Researcher: The starting design is a nanobody against a DUF5678 domain-containing protein from Methanobacteriaceae.

Target: MDENEEKACEIYQDLKKDYDGVEKVLMEKEDTFCIYADDDTLWKIFEDIEKGVKSIEFNAGANEAHYLRVIP

Starting nanobody: QVQLVESGGALVQPGGSLRLSCAASGFDSSGYHSRWYRQAPGKEREWVAGINPVGGRTNYEDSVKGRFTISRDDARNTVYLQMNSLKPEDTAVYYCAKYDAFSLLSRDTYWGQGTQVTVSS

Modelled complex:
Amino acid sequence: MDENEEKACEIYQDLKKDYDGVEKVLMEKEDTFCIYADDDTLWKIFEDIEKGVKSIEFNAGANEAHYLRVIP
Amino acid sequence: QVQLVESGGALVQPGGSLRLSCAASGFDSSGYHSRWYRQAPGKEREWVAGINPVGGRTNYEDSVKGRFTISRDDARNTVYLQMNSLKPEDTAVYYCAKYDAFSLLSRDTYWGQGTQVTVSS
């Protein structure tokens, strides 16, 4: 029940070790999560991990918070 | 076979310095995030420092900032931790870890066996 919130929190805390600018992490599904941060931080994360995950998408819609959607 | 080997741990006096090494073999670790962790007796393992694969950005736990420096040498497939101004509270087994994505979601997470650092009068 709180398992997805705990997992998202663990991912968030882990990311904060490598990237100061991470604002939050949300789980969409069991193996899909979204990382929210400023664009500079998102770009750094994207460059670091894109070859190591199944799918990564930079979402920068004009009327919404910017994020990376990651399927590892 | 894939292996991470830490070395450089020793007994030193307070105020002393050590340089730890984490040598990777059996894979090219240049695309990997690298981290140092430590675990003191009776305590949980704690993150100490990290270095990102692109651009080499470094990050440190607050208690070691200004005293410890993580660095990498991709030609030697090795990551270092330079530890200066050592204190008794730095006494721990130091572990290196490498992963090519986030540690919780990475397909390839590797750990070394650890190297003992003891800071004592």
């Amino acid at each position: 029940m709180d398992e997805n919130e705990e997992k998202a929190c663990e991912i968030y805390q882990d990311l904060k070790k490598d990237y100061d600018g991470v604002e939050k992490v949300l789980m969409e599904k069991e193996d899909t999560f979204c990382i929210y941060a400023d664009d500079d931080t998102l770009w750094k994360i994207f460059e670091d991990i894109e070859k190591g995950v199944k799918s990564i998408e930079f979402n920068a819609g004009a009327n919404e918070a910017h994020y990376l959607r990651v399927i590892p | 076979q894939v292996q991470l080997v830490e070395s450089g741990g020793a007994l030193v006096q307070p105020g002393g310095s050590l340089r730890l090494s984490c040598a990777a073999s059996g894979f090219d670790s240049s695309g990997y995030h690298s981290r140092w962790y430590r675990q003191a007796p009776g305590k949980e393992r704690e993150w100490v420092a990290g270095i990102n694969p692109v651009g080499g950005r470094t990050n440190y736990e607050d208690s070691v900032k200004g005293r410890f420096t993580i660095s990498r040498d991709d030609a030697r497939n090795t990551v270092y931790l330079q530890m200066n101004s050592l204190k008794p509270e730095d006494t721990a087994v130091y572990y290196c870890a490498k992963y090519d994505a986030f540690s919780l979601l990475s397909r390839d997470t590797y750990w070394g066996q650890g190297t003992q650092v003891t800071v004592s009068s």

How does it sit?

Modeller: CDR1 faces the target's Asp14, Asp18 and Tyr19, CDR2 lies around its Asp48, and CDR3 reaches a hydrophobic patch including its Leu15 and Phe33. Numbering is sequential along each chain, without an antibody scheme. All structures and binding outcomes here are computed, with no experiments behind them.

Researcher: The first candidate is Ser103→His. The serine hydrogen-bonds to target Asp14 through both backbone and side chain. What happens?

Modeller: Predicted affinity is essentially unchanged, so the start remains the reference, the best design so far. Histidine rests against Asp14, and binder Leu104 loses target Ile11. The serine's hydrogen bonds appear dispensable.

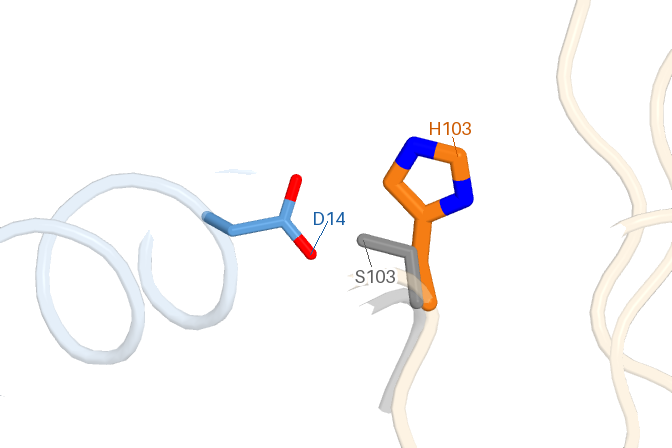
Ser103→His beside target Asp14, with the old side chain gray, the new one orange and target residues blue. Here and below, any dashes link polar atoms that lie close in one sampled model; some don't hold up in repeat predictions, and the text doesn't count them.

Researcher: And His33→Arg? This histidine lies against target Asp18 and Asp48 and hydrogen-bonds to Tyr19.

Modeller: Predicted affinity decreases. The candidate cannot be placed reliably, so its contacts are unknown. Despite the nearby acids, a long arginine may fit less well than a compact ring.

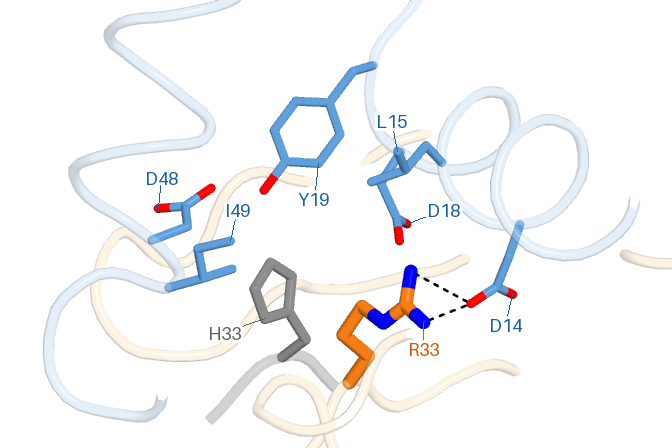
His33→Arg with target Asp18, Tyr19 and Asp48.

Researcher: Phe102→Ser replaces the ring touching target Leu15, Phe33, Ile35 and Ile49. How does it fare?

Modeller: It is expected to reduce affinity. No dependable binding arrangement emerges, but a small polar serine probably cannot cover that hydrophobic patch.

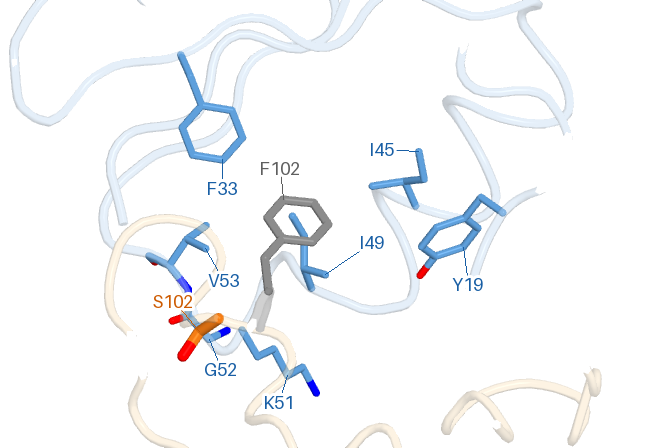
Phe102→Ser overlaid on the earlier design's pose, near target Phe33, Ile49 and Val53.

Researcher: What about Asn52→Thr in CDR2? The asparagine contacts target Tyr19 and hydrogen-bonds to Asp48.

Modeller: A large predicted gain makes this the reference. Threonine fits against both residues without that hydrogen bond. In CDR3, Ala101 gains target Gly52 and Phe102 gains target Val70, while Leu104 and Leu105 lose target Ile11 and Pro72, respectively. The branched side chain may seat the loops better.

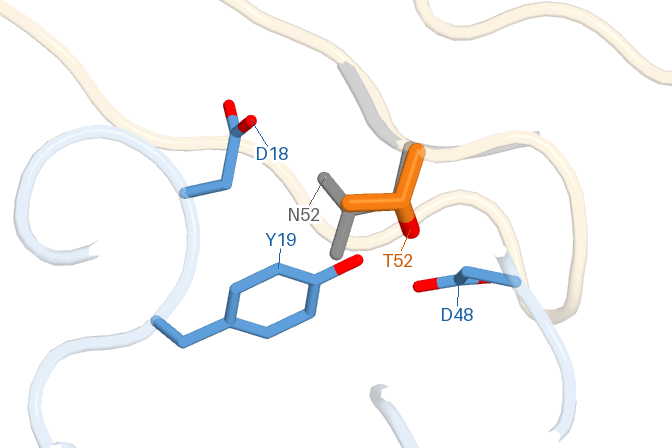
Asn52→Thr with target Asp18, Tyr19 and Asp48.

Researcher: Next is Asp100→Arg in CDR3, where the aspartate only grazes target Asp48, Ile49 and Gly52.

Modeller: Predicted affinity increases, and Arg100 joins Thr52 in the reference. It lies against target Gly52. No salt bridge appears, but a positive charge plausibly suits this acidic target.

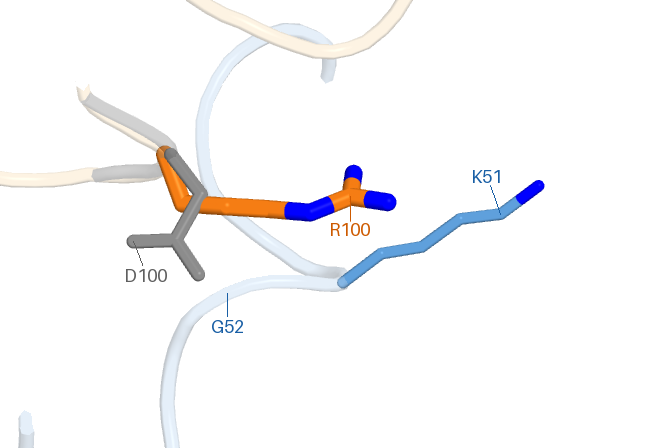
Asp100→Arg near target Lys51 and Gly52.

Researcher: With that arginine resting on target Gly52, what does Arg100→His do?

Modeller: Predicted affinity decreases sharply. Histidine still touches Gly52, while binder His33 loses target Asp48. That loss and histidine's mostly neutral state may contribute, though the contacts hardly explain so large a drop.

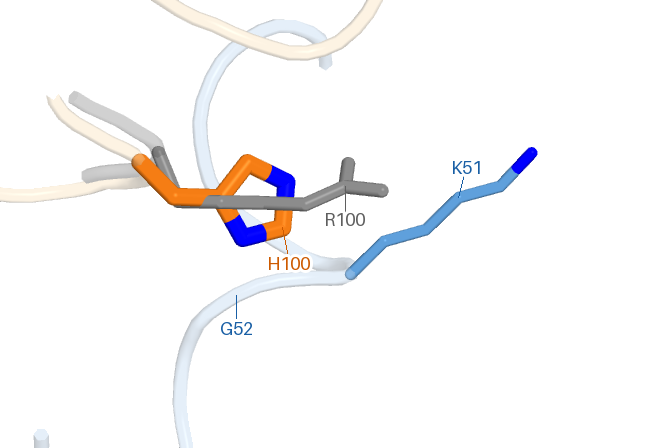
Arg100→His near target Lys51 and Gly52.

Researcher: How about Leu104→His? In the current reference, the leucine lies along a target helix at Glu10, Ile11 and Asp14.

Modeller: That brings a predicted loss. Histidine only brushes Glu10 and Asp14, suggesting that its polar ring follows the helix less closely than leucine does.

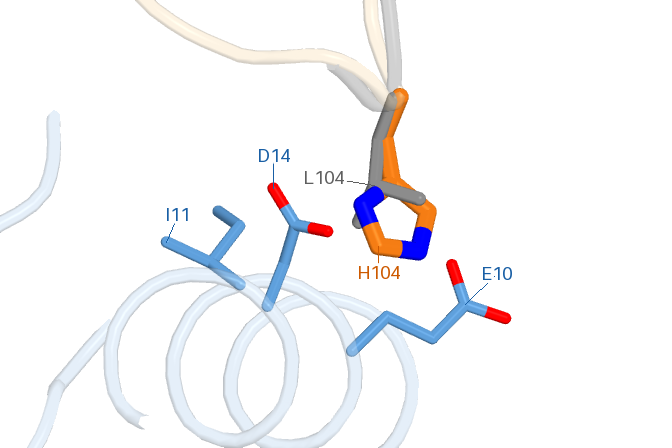
Leu104→His with target Glu10, Ile11 and Asp14.

Researcher: Arg100→Val returns to the arginine against target Gly52. What follows?

Modeller: It is expected to reduce affinity. Valine scarcely reaches Gly52, and binder Ser103 loses its hydrogen bond to target Asp14. Taken with histidine, this suggests that arginine offers length or positive charge beyond simply replacing an acid.

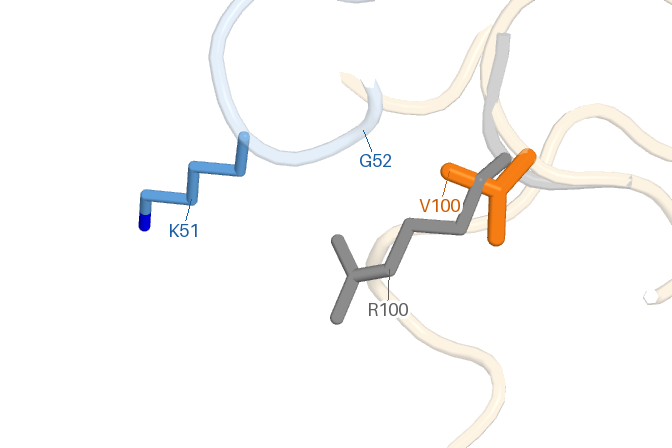
Arg100→Val near target Lys51 and Gly52.

Researcher: And Leu104→Arg, at the leucine touching target Glu10, Ile11 and Asp14?

Modeller: The predicted loss is large. Arginine forms a salt bridge with Glu10 but leaves Ile11 and Asp14. Binder Phe102 picks up Ile11, Ala101 loses target Gly52, and binder Arg57 is no longer near target Lys44. An exposed charge pair apparently cannot replace leucine's nonpolar fit.

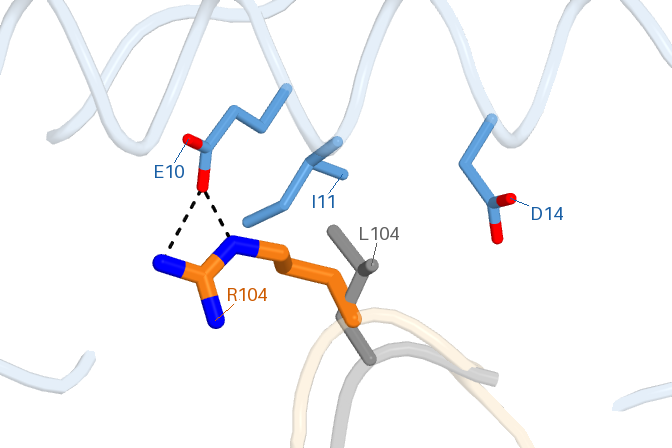
Leu104→Arg with target Glu10, Ile11 and Asp14.

Researcher: What of Phe102→Leu? The ring now contacts target Leu15, Phe33, Ile35, Ile49, Val70 and Pro72.

Modeller: Predicted affinity decreases. Leucine keeps only Leu15 and Phe33. Since serine also falls short, the patch seems to need a broad side chain as well as a hydrophobic one.

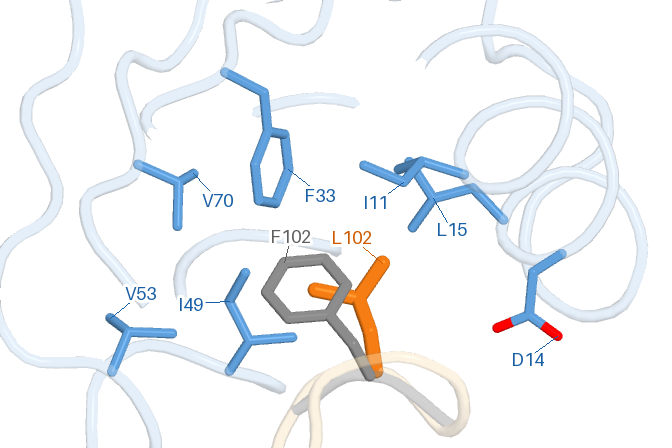
Phe102→Leu among target Leu15, Phe33, Ile49 and Val70.

Researcher: In CDR2, Val54→Asn changes a residue that touches target Glu47 and Asp48 and hydrogen-bonds to Asp48 through its own backbone.

Modeller: Predicted affinity stays about level, and the reference keeps valine. Asparagine preserves the backbone bond and adds hydrogen bonds to Asp48 and the backbone of Glu47. These may merely offset the lost packing and the cost of shedding water.

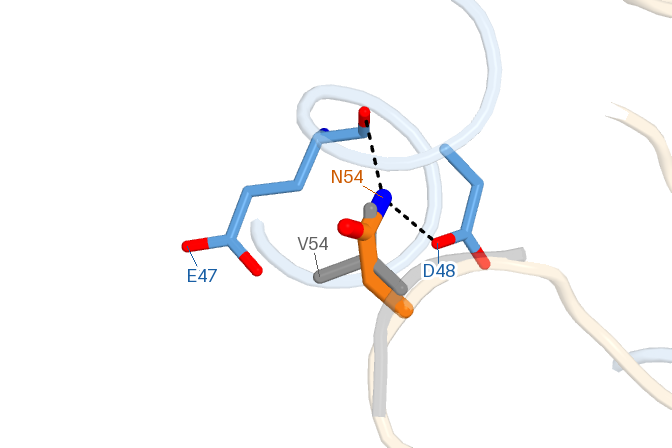
Val54→Asn beside target Glu47 and Asp48.

Researcher: What about Arg35→Gly? The arginine forms salt bridges with target Asp14 and Asp18, hydrogen-bonds to Asp14's backbone, and leans on the similarly charged Lys17.

Modeller: This is expected to reduce affinity greatly. The complex is too uncertain to read contacts from. Glycine presumably leaves those aspartates without their positive partner, and may also loosen the nanobody locally.

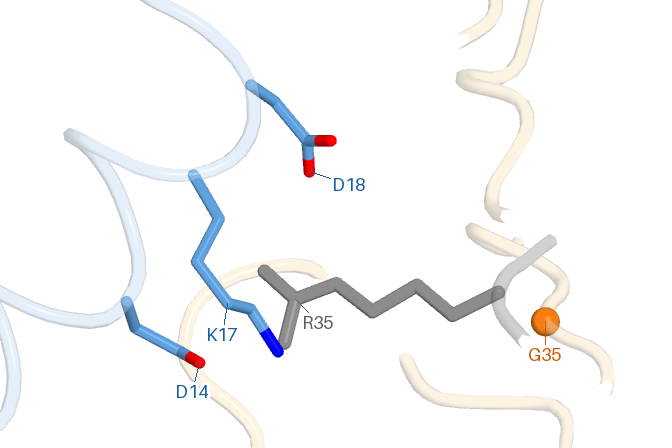
Arg35→Gly with target Asp14, Lys17 and Asp18.

Researcher: Tyr99→Asn changes a CDR3 residue that hydrogen-bonds to target Asp18. How does it compare?

Modeller: It gives a large predicted loss. Asparagine holds no lasting contact with the target, probably being too short to reach Asp18. Binder Tyr37 gains a hydrogen bond to target Lys17, while binder Leu104 loses target Asp14.

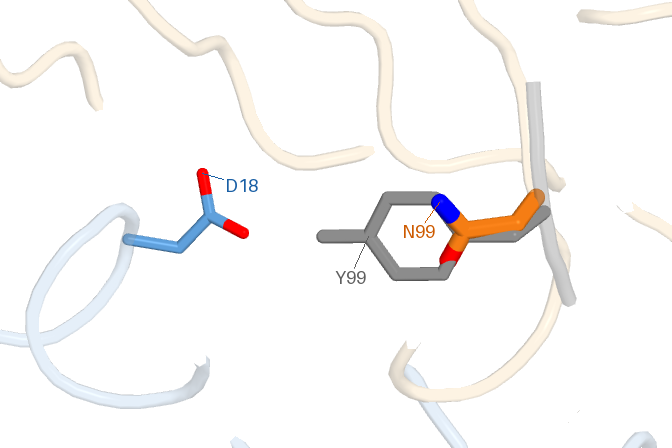
Tyr99→Asn near target Asp18.

Researcher: And Arg57→Phe in CDR2? The arginine now forms a salt bridge with target Asp48 and, despite their like charges, lies against target Lys44 and hydrogen-bonds to its backbone.

Modeller: Predicted affinity decreases. The new ring rests on target Asp18 instead, and binder Phe102 gains target Val53. That packing seems insufficient to replace arginine's polar interactions.

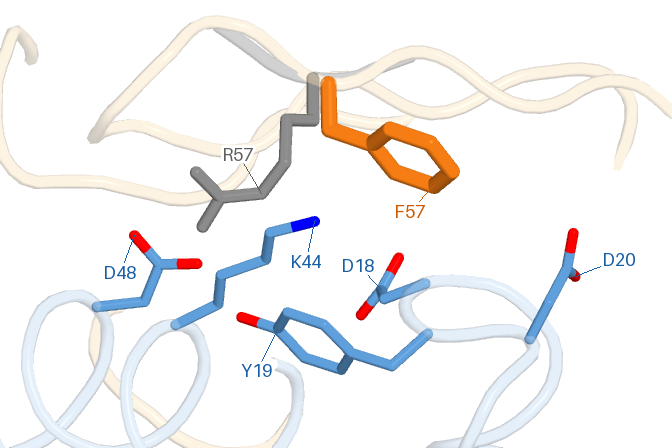
Arg57→Phe with target Asp18, Lys44 and Asp48.

Researcher: What does Tyr99→Asp do, again at the tyrosine bonded to target Asp18?

Modeller: Predicted affinity decreases steeply. Aspartate finds no stable target contact. Binder Arg35 loses its hold on target Lys17 and the Asp14 backbone, and Ala101 loses target Ile49. Binder Thr52, Phe102 and Ser103 gain contacts with target Asp18, Ile11 and Asp14, respectively. As with asparagine, short reach is the likely problem, perhaps compounded by charge repulsion.

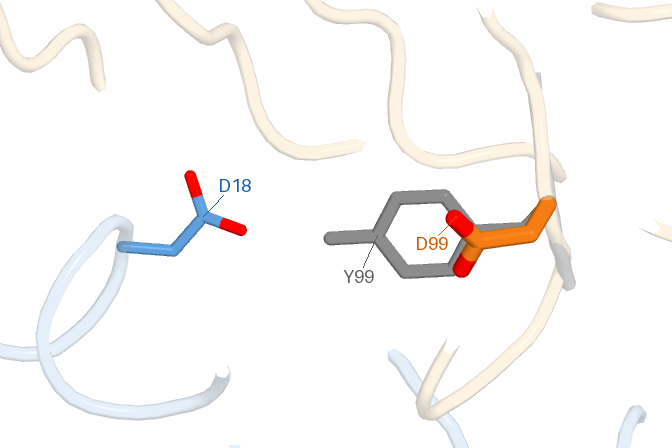
Tyr99→Asp near target Asp18.

Researcher: How about Ser103→Leu? In the reference, the serine hydrogen-bonds to target Asp14.

Modeller: It is expected to enhance affinity, and the change is kept. Leucine only skims Asp14, so the contacts do not explain the gain. As with histidine here, the serine's hydrogen bond seems unnecessary.

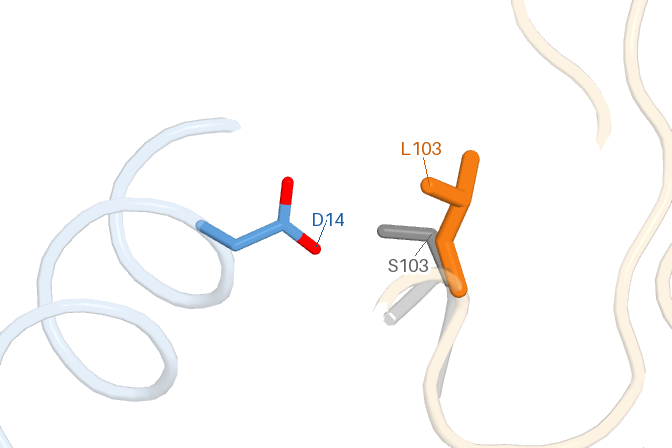
Ser103→Leu beside target Asp14.

Researcher: Which candidate is best overall?

Modeller: The one carrying Asn52→Thr/Asp100→Arg/Ser103→Leu, with a large predicted gain over the start and a confidently modelled interface.

Its sequence is: QVQLVESGGALVQPGGSLRLSCAASGFDSSGYHSRWYRQAPGKEREWVAGITPVGGRTNYEDSVKGRFTISRDDARNTVYLQMNSLKPEDTAVYYCAKYRAFLLLSRDTYWGQGTQVTVSS

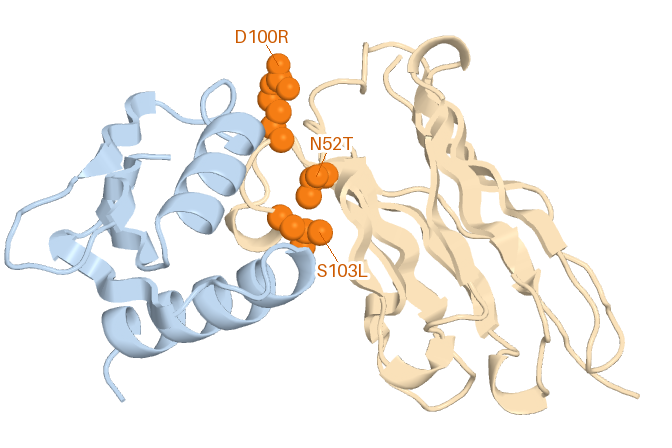
The whole final complex, with the target pale blue, the binder pale orange and side chains that differ from the start as orange spheres.

Researcher: What does this target want from a binder?

Modeller: The predictions favor positive charges and hydrogen-bond donors that reach its acidic helices. On the binder, that means Arg35 for target Asp14 and Asp18, Tyr99 for target Asp18, and Arg57 for target Asp48. Beside target Tyr19, they favor the compact His33 and Thr52. They also favor the broad Phe102 ring on the hydrophobic patch, nonpolar Leu104 along the helix bearing target Glu10, and the long, positive Arg100 by target Gly52. Binder position 103 does best with leucine, for unclear reasons, while position 54 accepts valine or asparagine.

The changes to avoid are shortening Arg35, Tyr99 or Phe102, removing the charge from Arg57 or Arg100, and making Leu104 polar. Positive charge also needs a site that fits it: even against this acidic target, arginine at binder position 33 or 104 is expected to reduce affinity.